# Designing a nanobody against FliW

The target is flagellar assembly factor FliW 1 from Helicobacter pylori, and the binder is a nanobody (VHH). Every structure and binding effect described here comes from computation, not measurement. Residues are numbered sequentially along each chain, without an antibody numbering scheme.

Target sequence: MNYFLKAPILGFEHINEVRLEKIDSLFSRLMGQTNSPMALDMVLVNPYCLREYSFVIPKYIELLLELDSHSKVEVYCVVVLQKNLEDSMVNFLAPLVFNSKNGFGAQVALSMMDYPDFGFRDPLKSFVVKERERA

Starting nanobody: QVQLQESGGGLVQAGGSLRLSCAASGTNFEDRFFGWYRQAPGKEREFVATIYPGDLITYADSVKGRFTISRDNAKNTVYLQMNSLKPEDTAVYYCAVGDLESLTPSYWGQGTQVTVSS

The starting design sits over a target loop running from Ile23 to Leu26. From the nanobody's framework, Tyr37 hydrogen-bonds to the backbone of target Ile23, and Phe47 rests against Asp24 and Ser25. Phe33 of CDR1 also leans on Ile23.

In CDR2, Thr50 and Tyr52 both hydrogen-bond to target Asp24, and Tyr52 also packs against Phe27 and Leu85. The nanobody's Leu56 and Thr58 cover target Leu26, with Leu56 reaching Val128, while the backbone of Gly54 hydrogen-bonds to target Arg132. In CDR3, Leu103 lies against the target's strand residues Phe27, Val43 and Leu81, and Thr104 hydrogen-bonds to target Arg29.

## 1. D55G

The CDR2 substitution D55G is predicted to be helpful, and this variant becomes the best design so far. The nanobody's Asp55 only grazes target Arg132, and glycine does the same, so the contacts do not explain the gain. Glycine allows backbone angles that other residues disfavor, which might let the loop settle more comfortably.

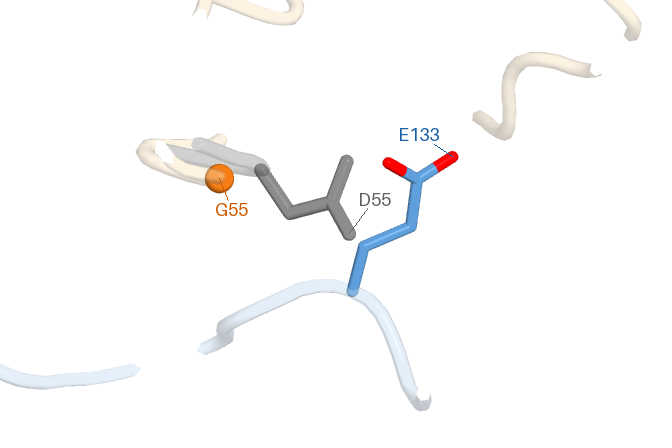
D55G near target Glu133, with the old side chain in gray, the new residue in orange and the target in blue. Only one of the repeated predictions is pictured each time, with dashes for its possible hydrogen bonds; a bond that most other predictions lack is treated as absent in the text.

## 2. D31R

With D31R in CDR1, the nanobody ranks worse than the best design so far, and the substitution is dropped. Neither aspartate nor arginine at this position holds a steady contact with the target. Elsewhere, the nanobody's Leu56 loses its packing against target Val128. The charge reversal may act indirectly, but no contact links it to that loss.

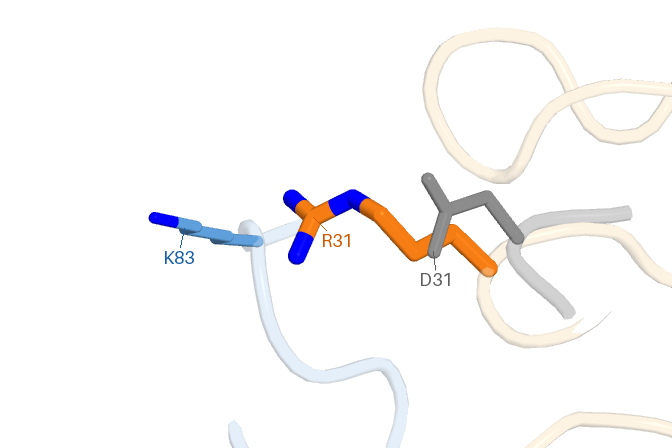
D31R shown with target Lys83.

## 3. G54E, E101T and T104V

This variant combines G54E in CDR2 with E101T and T104V in CDR3, and it is predicted to bind worse. Glu54 packs against target Leu85 and Glu86 in place of glycine's backbone hydrogen bond to Arg132, bringing two negative charges close together. Val104 still touches target Arg29, but lacks the hydroxyl with which threonine can hydrogen-bond. Thr101 gives up a faint contact with target Leu81, while the nanobody's Thr58 gains packing on Asp24.

Charge repulsion and lost hydrogen bonds are plausible costs, although their shares cannot be separated. None of the substitutions is kept.

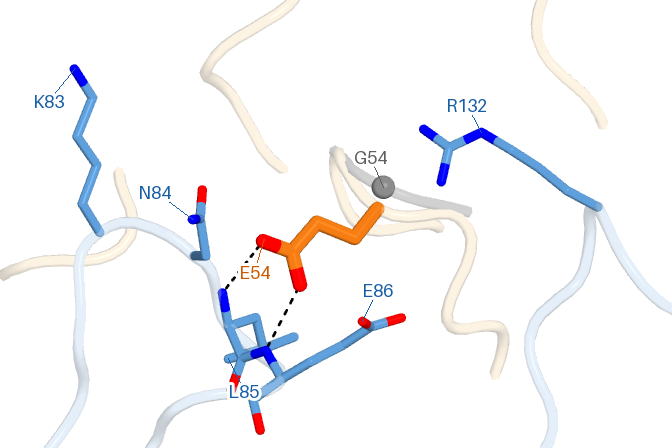
G54E among target Lys83, Asn84, Leu85, Glu86 and Arg132.

## 4. L100T, S102N and P105I

Together, the CDR3 substitutions L100T, S102N and P105I leave the ranking about the same. The nanobody, however, adopts a different pose. The original residues all touch the target only lightly. Now Thr100 hydrogen-bonds to the backbone of target Leu81, Asn102 brushes Phe12, and Ile105 packs against Ala39 and Asp41 while forming a backbone-to-backbone hydrogen bond with Ala39.

Replacing proline frees a backbone NH, which could help make that pairing possible. The new arrangement brings no predicted advantage, so the best design so far stays as it is.

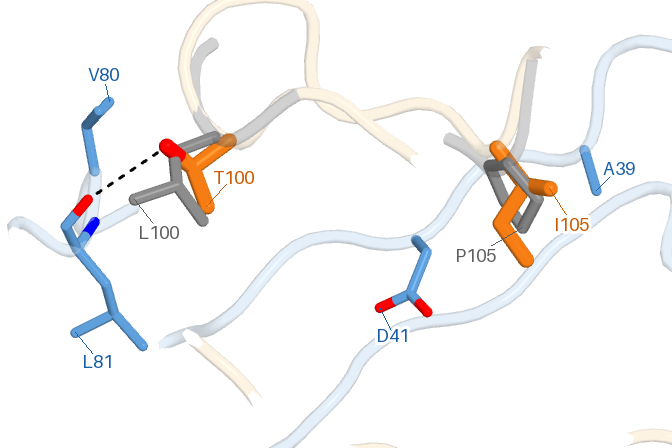
P105I and L100T with target Ala39, Asp41, Val80 and Leu81, the old binder laid onto the new pose.

## 5. Y52L

Y52L, in CDR2, is predicted to be very harmful and is not kept. The nanobody's Tyr52 does two jobs: it hydrogen-bonds to target Asp24 and packs against Phe27 and Leu85. Leucine is hydrophobic but shorter, with neither a flat ring nor a hydroxyl. The variant cannot be placed reliably on the target, which suggests that this tyrosine helps anchor the whole interface.

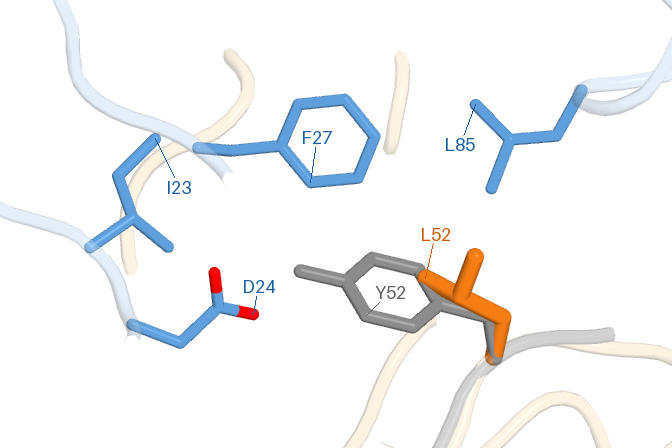
Y52L with target Ile23, Asp24, Phe27 and Leu85, the variant laid onto the earlier design's pose.

## 6. D31R, T58V and P105L

Combining D31R, T58V and P105L gives a variant that ranks better, and all three are carried forward. At CDR2 position 58, threonine only skims target Asp24, Ser25 and Leu26 in the preceding best design, whereas valine packs against Asp24 and Leu26. Valine has nearly the same shape, with a methyl in place of the hydroxyl, so it should suit a neighboring leucine. The nanobody's Leu103 also regains packing on target Val43.

Arg31 still has no steady partner, and Leu105, like proline, just brushes target Ile23. Val58 offers the most direct explanation, but it is not tested alone. Since D31R by itself ranks worse in variant 2, its presence here does not show that it helps.

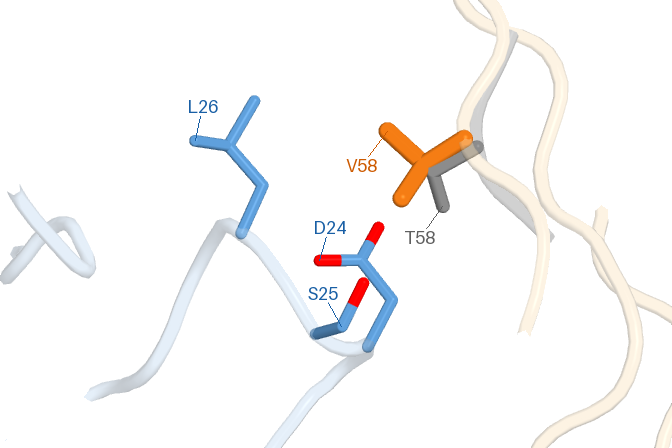
T58V beside target Asp24, Ser25 and Leu26.

## 7. T104R

The nanobody is predicted to bind better with T104R in CDR3, making this the new best design so far. Threonine's hydrogen bond to target Arg29 gives way to packing between two arginines, and the neighboring Leu103 gains contact with target Ile23.

Like charges close together would normally be a warning. Arginines can, however, stack their flat guanidinium groups and touch along their long side chains. That packing, with the added Leu103 contact, may outweigh the repulsion.

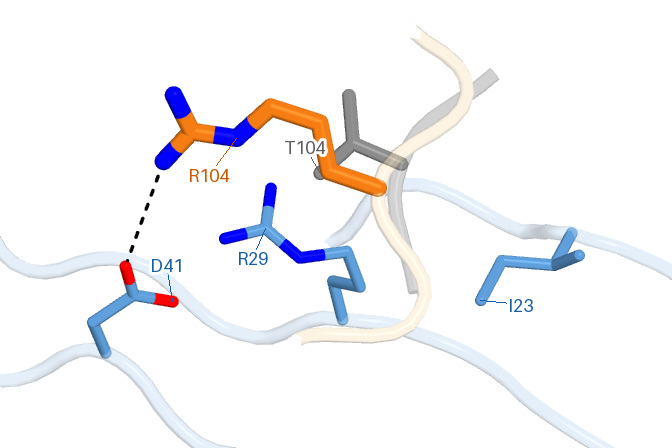
T104R with target Ile23, Arg29 and Asp41.

## 8. Y52I, S102K and R104N

A variant carrying Y52I, S102K and R104N ranks far worse and is discarded. No dependable pose emerges. In the best design so far, Tyr52 engages target Asp24, Phe27 and Leu85, the backbone of Ser102 hydrogen-bonds to Arg29, and Arg104 packs against that same arginine.

Isoleucine, like leucine, lacks tyrosine's ring and hydroxyl, so Y52I could be enough to explain the result. The CDR3 substitutions may contribute too.

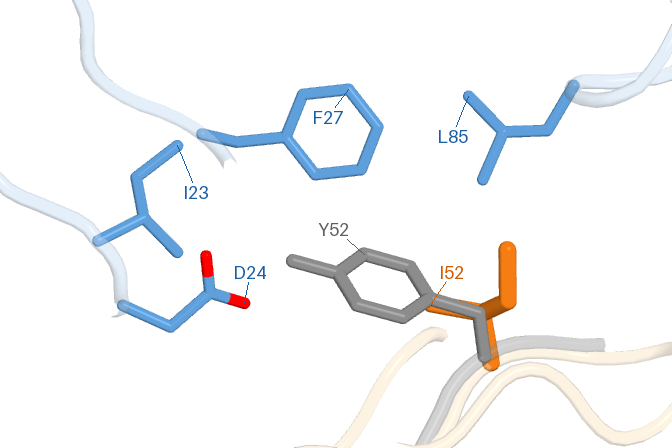
Y52I with target Ile23, Asp24, Phe27 and Leu85, the variant laid onto the earlier design's pose.

## 9. Y52L

Y52L is tried again, now alongside Arg31, Val58, Arg104 and Leu105, and predicted binding is far worse. Once more the nanobody has no convincing placement. The gains made elsewhere evidently cannot make up for tyrosine's hydrogen bond to target Asp24 and its packing on Phe27 and Leu85. Tyr52 stays.

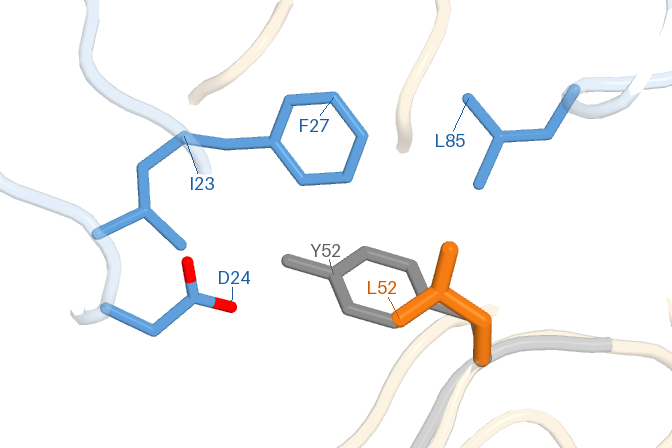
Y52L in the updated nanobody, laid onto the earlier design's pose, with target Ile23, Asp24, Phe27 and Leu85.

## 10. T50S

T50S, in CDR2, is predicted to be harmless but no improvement, so threonine is retained. Serine keeps both the hydrogen bond and the packing with target Asp24. Elsewhere, the nanobody's Val58 gains contact with target Ser25, while Leu103 loses contact with Ile23. Threonine's methyl group appears dispensable, and the shared hydroxyl is probably the useful feature.

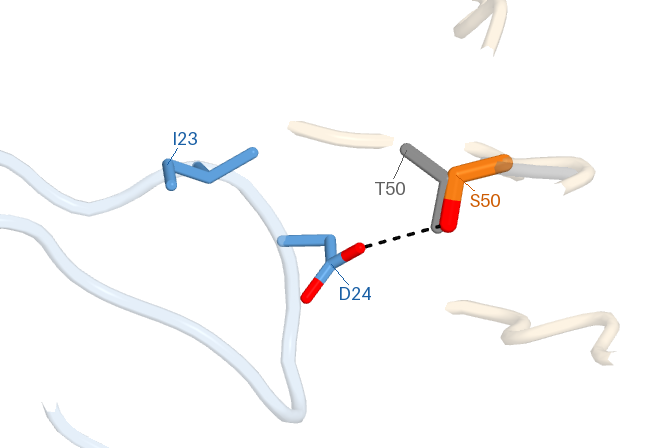
T50S next to target Ile23 and Asp24.

## 11. I57N

The ranking hardly moves with I57N in CDR2, and the substitution is not adopted. The nanobody's Ile57 has only a glancing contact with target Glu131, and asparagine has no lasting one. Although its neighbors Leu56 and Val58 both pack against the target, this position seems to contribute little and tolerates a polar residue.

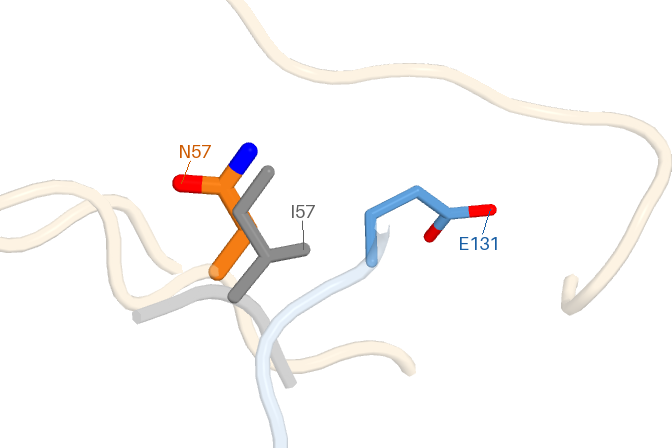
I57N shown with target Glu131.

## 12. L103I

Predicted binding is essentially unchanged by L103I in CDR3, so leucine remains. Isoleucine covers the same hydrophobic patch of target Ile23, Phe27, Val43 and Leu81. The nanobody's Val58 picks up packing on target Ser25, and Leu105 on Ile23, without lifting the ranking. The patch seems to accept either branching pattern in a nonpolar side chain of this size.

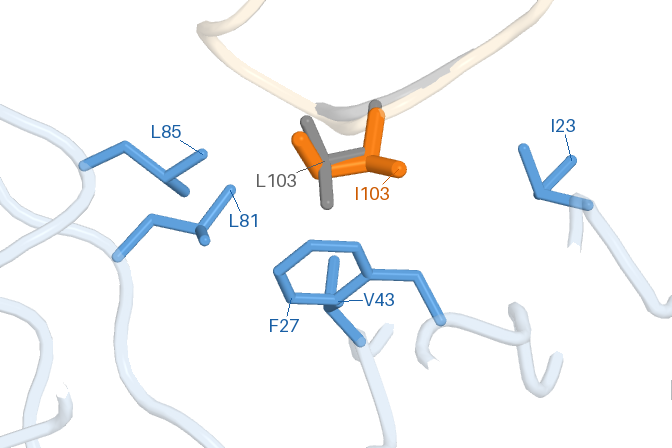
L103I with target Ile23, Phe27, Val43, Leu81 and Leu85.

## 13. S102D, L103Q and L105F

The CDR3 substitutions S102D, L103Q and L105F are together predicted to be strongly harmful, and none is kept. The pose shifts. Asp102 no longer makes serine's backbone hydrogen bond to target Arg29 and merely grazes Phe12. Gln103 leaves the hydrophobic patch, packing on target Met42 and pairing its backbone with that of Asp41. Phe105 moves from the edge of target Ile23 to pack on Asp41 and pair with the backbone of Ala39.

A polar glutamine is a poor match for the patch that leucine and isoleucine both cover, so it is a likely contributor, though not an isolated one. As in variant 4, a pose involving Ala39 and Asp41 brings no predicted gain.

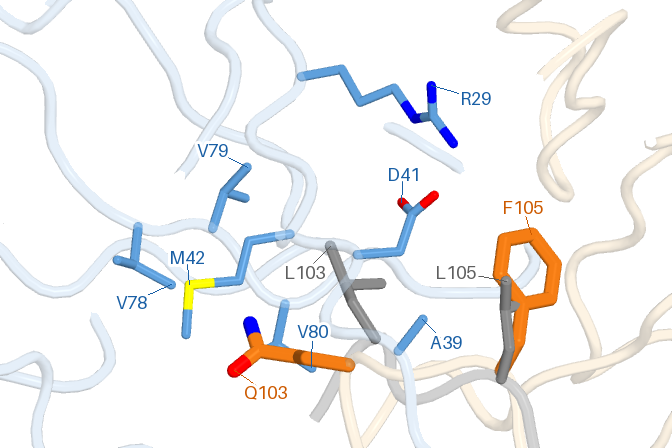
L103Q and L105F with target Arg29, Ala39, Asp41, Met42, Val78, Val79 and Val80, the old binder laid onto the new pose.

## 14. Y52F, R104N and L105M

With Y52F, R104N and L105M, the nanobody is predicted to bind far worse, and the best design so far stands. There is no trustworthy pose from which to read new contacts. Phenylalanine keeps the ring but lacks the hydroxyl for bonding to target Asp24. Asparagine is much shorter than the arginine that packs on target Arg29, and methionine replaces a leucine that only brushes Ile23.

The result fits a need for the Tyr52 hydroxyl without proving it, because R104N, also present in variant 8, and L105M could share the blame.

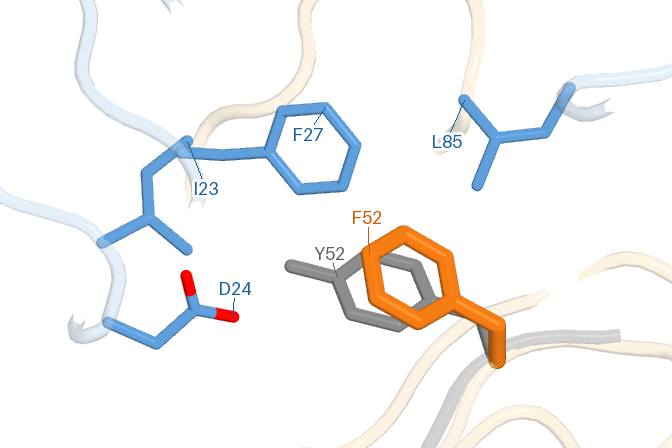
Y52F with target Ile23, Asp24, Phe27 and Leu85, the variant laid onto the earlier design's pose.

## 15. G55D

G55D restores the original aspartate in CDR2 and ranks about the same, so glycine is kept. Gly55 has no steady target contact at this stage, and aspartate only skirts target Lys130 and Glu131. The nanobody's Phe47 also loses its packing on target Ser25. The advantage of glycine in variant 1 therefore seems to depend on the surrounding sequence.

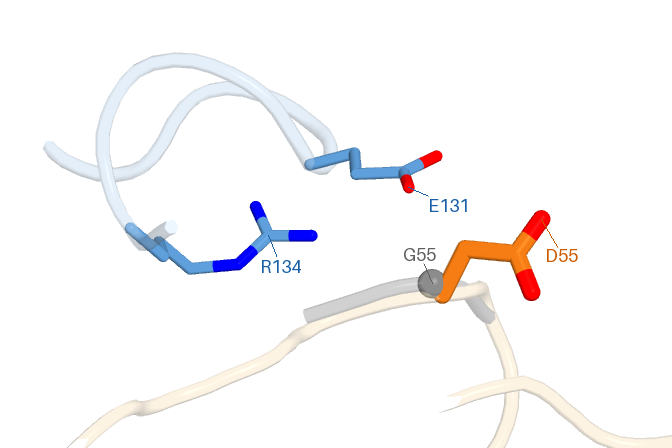
G55D near target Glu131 and Arg134.

## The resulting design

The best design overall is variant 7, which carries D31R, D55G, T58V, T104R and P105L. It ranks far better than the starting nanobody, and its interface is predicted with confidence.

Final nanobody: QVQLQESGGGLVQAGGSLRLSCAASGTNFERRFFGWYRQAPGKEREFVATIYPGGLIVYADSVKGRFTISRDNAKNTVYLQMNSLKPEDTAVYYCAVGDLESLRLSYWGQGTQVTVSS

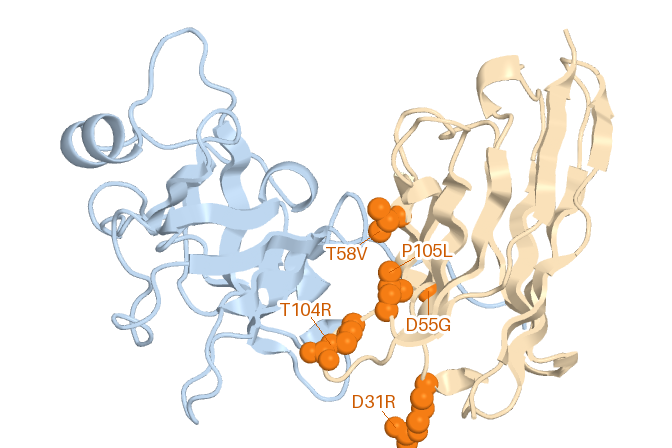
The final complex, with the target in pale blue, the binder in pale orange and the side chains that differ from the start as orange spheres.

## What this target wants from a binder

The predictions favor a binder centered on the target's Ile23 to Leu26 loop and the hydrophobic strand residues beside it. Target Asp24 is met by hydroxyl groups, from threonine or serine at nanobody position 50 and tyrosine at 52, whose ring also packs on Phe27 and Leu85. Position 103 suits leucine or isoleucine, covering target Ile23, Phe27, Val43 and Leu81. The nanobody's Phe33, Tyr37, Phe47 and Leu56 complete the surface, although none is varied here.

At the edges, the predictions favor arginine at 104 against target Arg29, despite the shared charge, and are consistent with a small nonpolar residue at 58 against target Leu26. Position 57 is tolerant, and the preference at 55 depends on context.

Above all, the predictions argue against replacing Tyr52, since every variant without it lacks a reliable pose. With less certainty, because these substitutions come in combinations, they also disfavor a polar residue at 103 and an acidic residue at 54 beside target Glu86.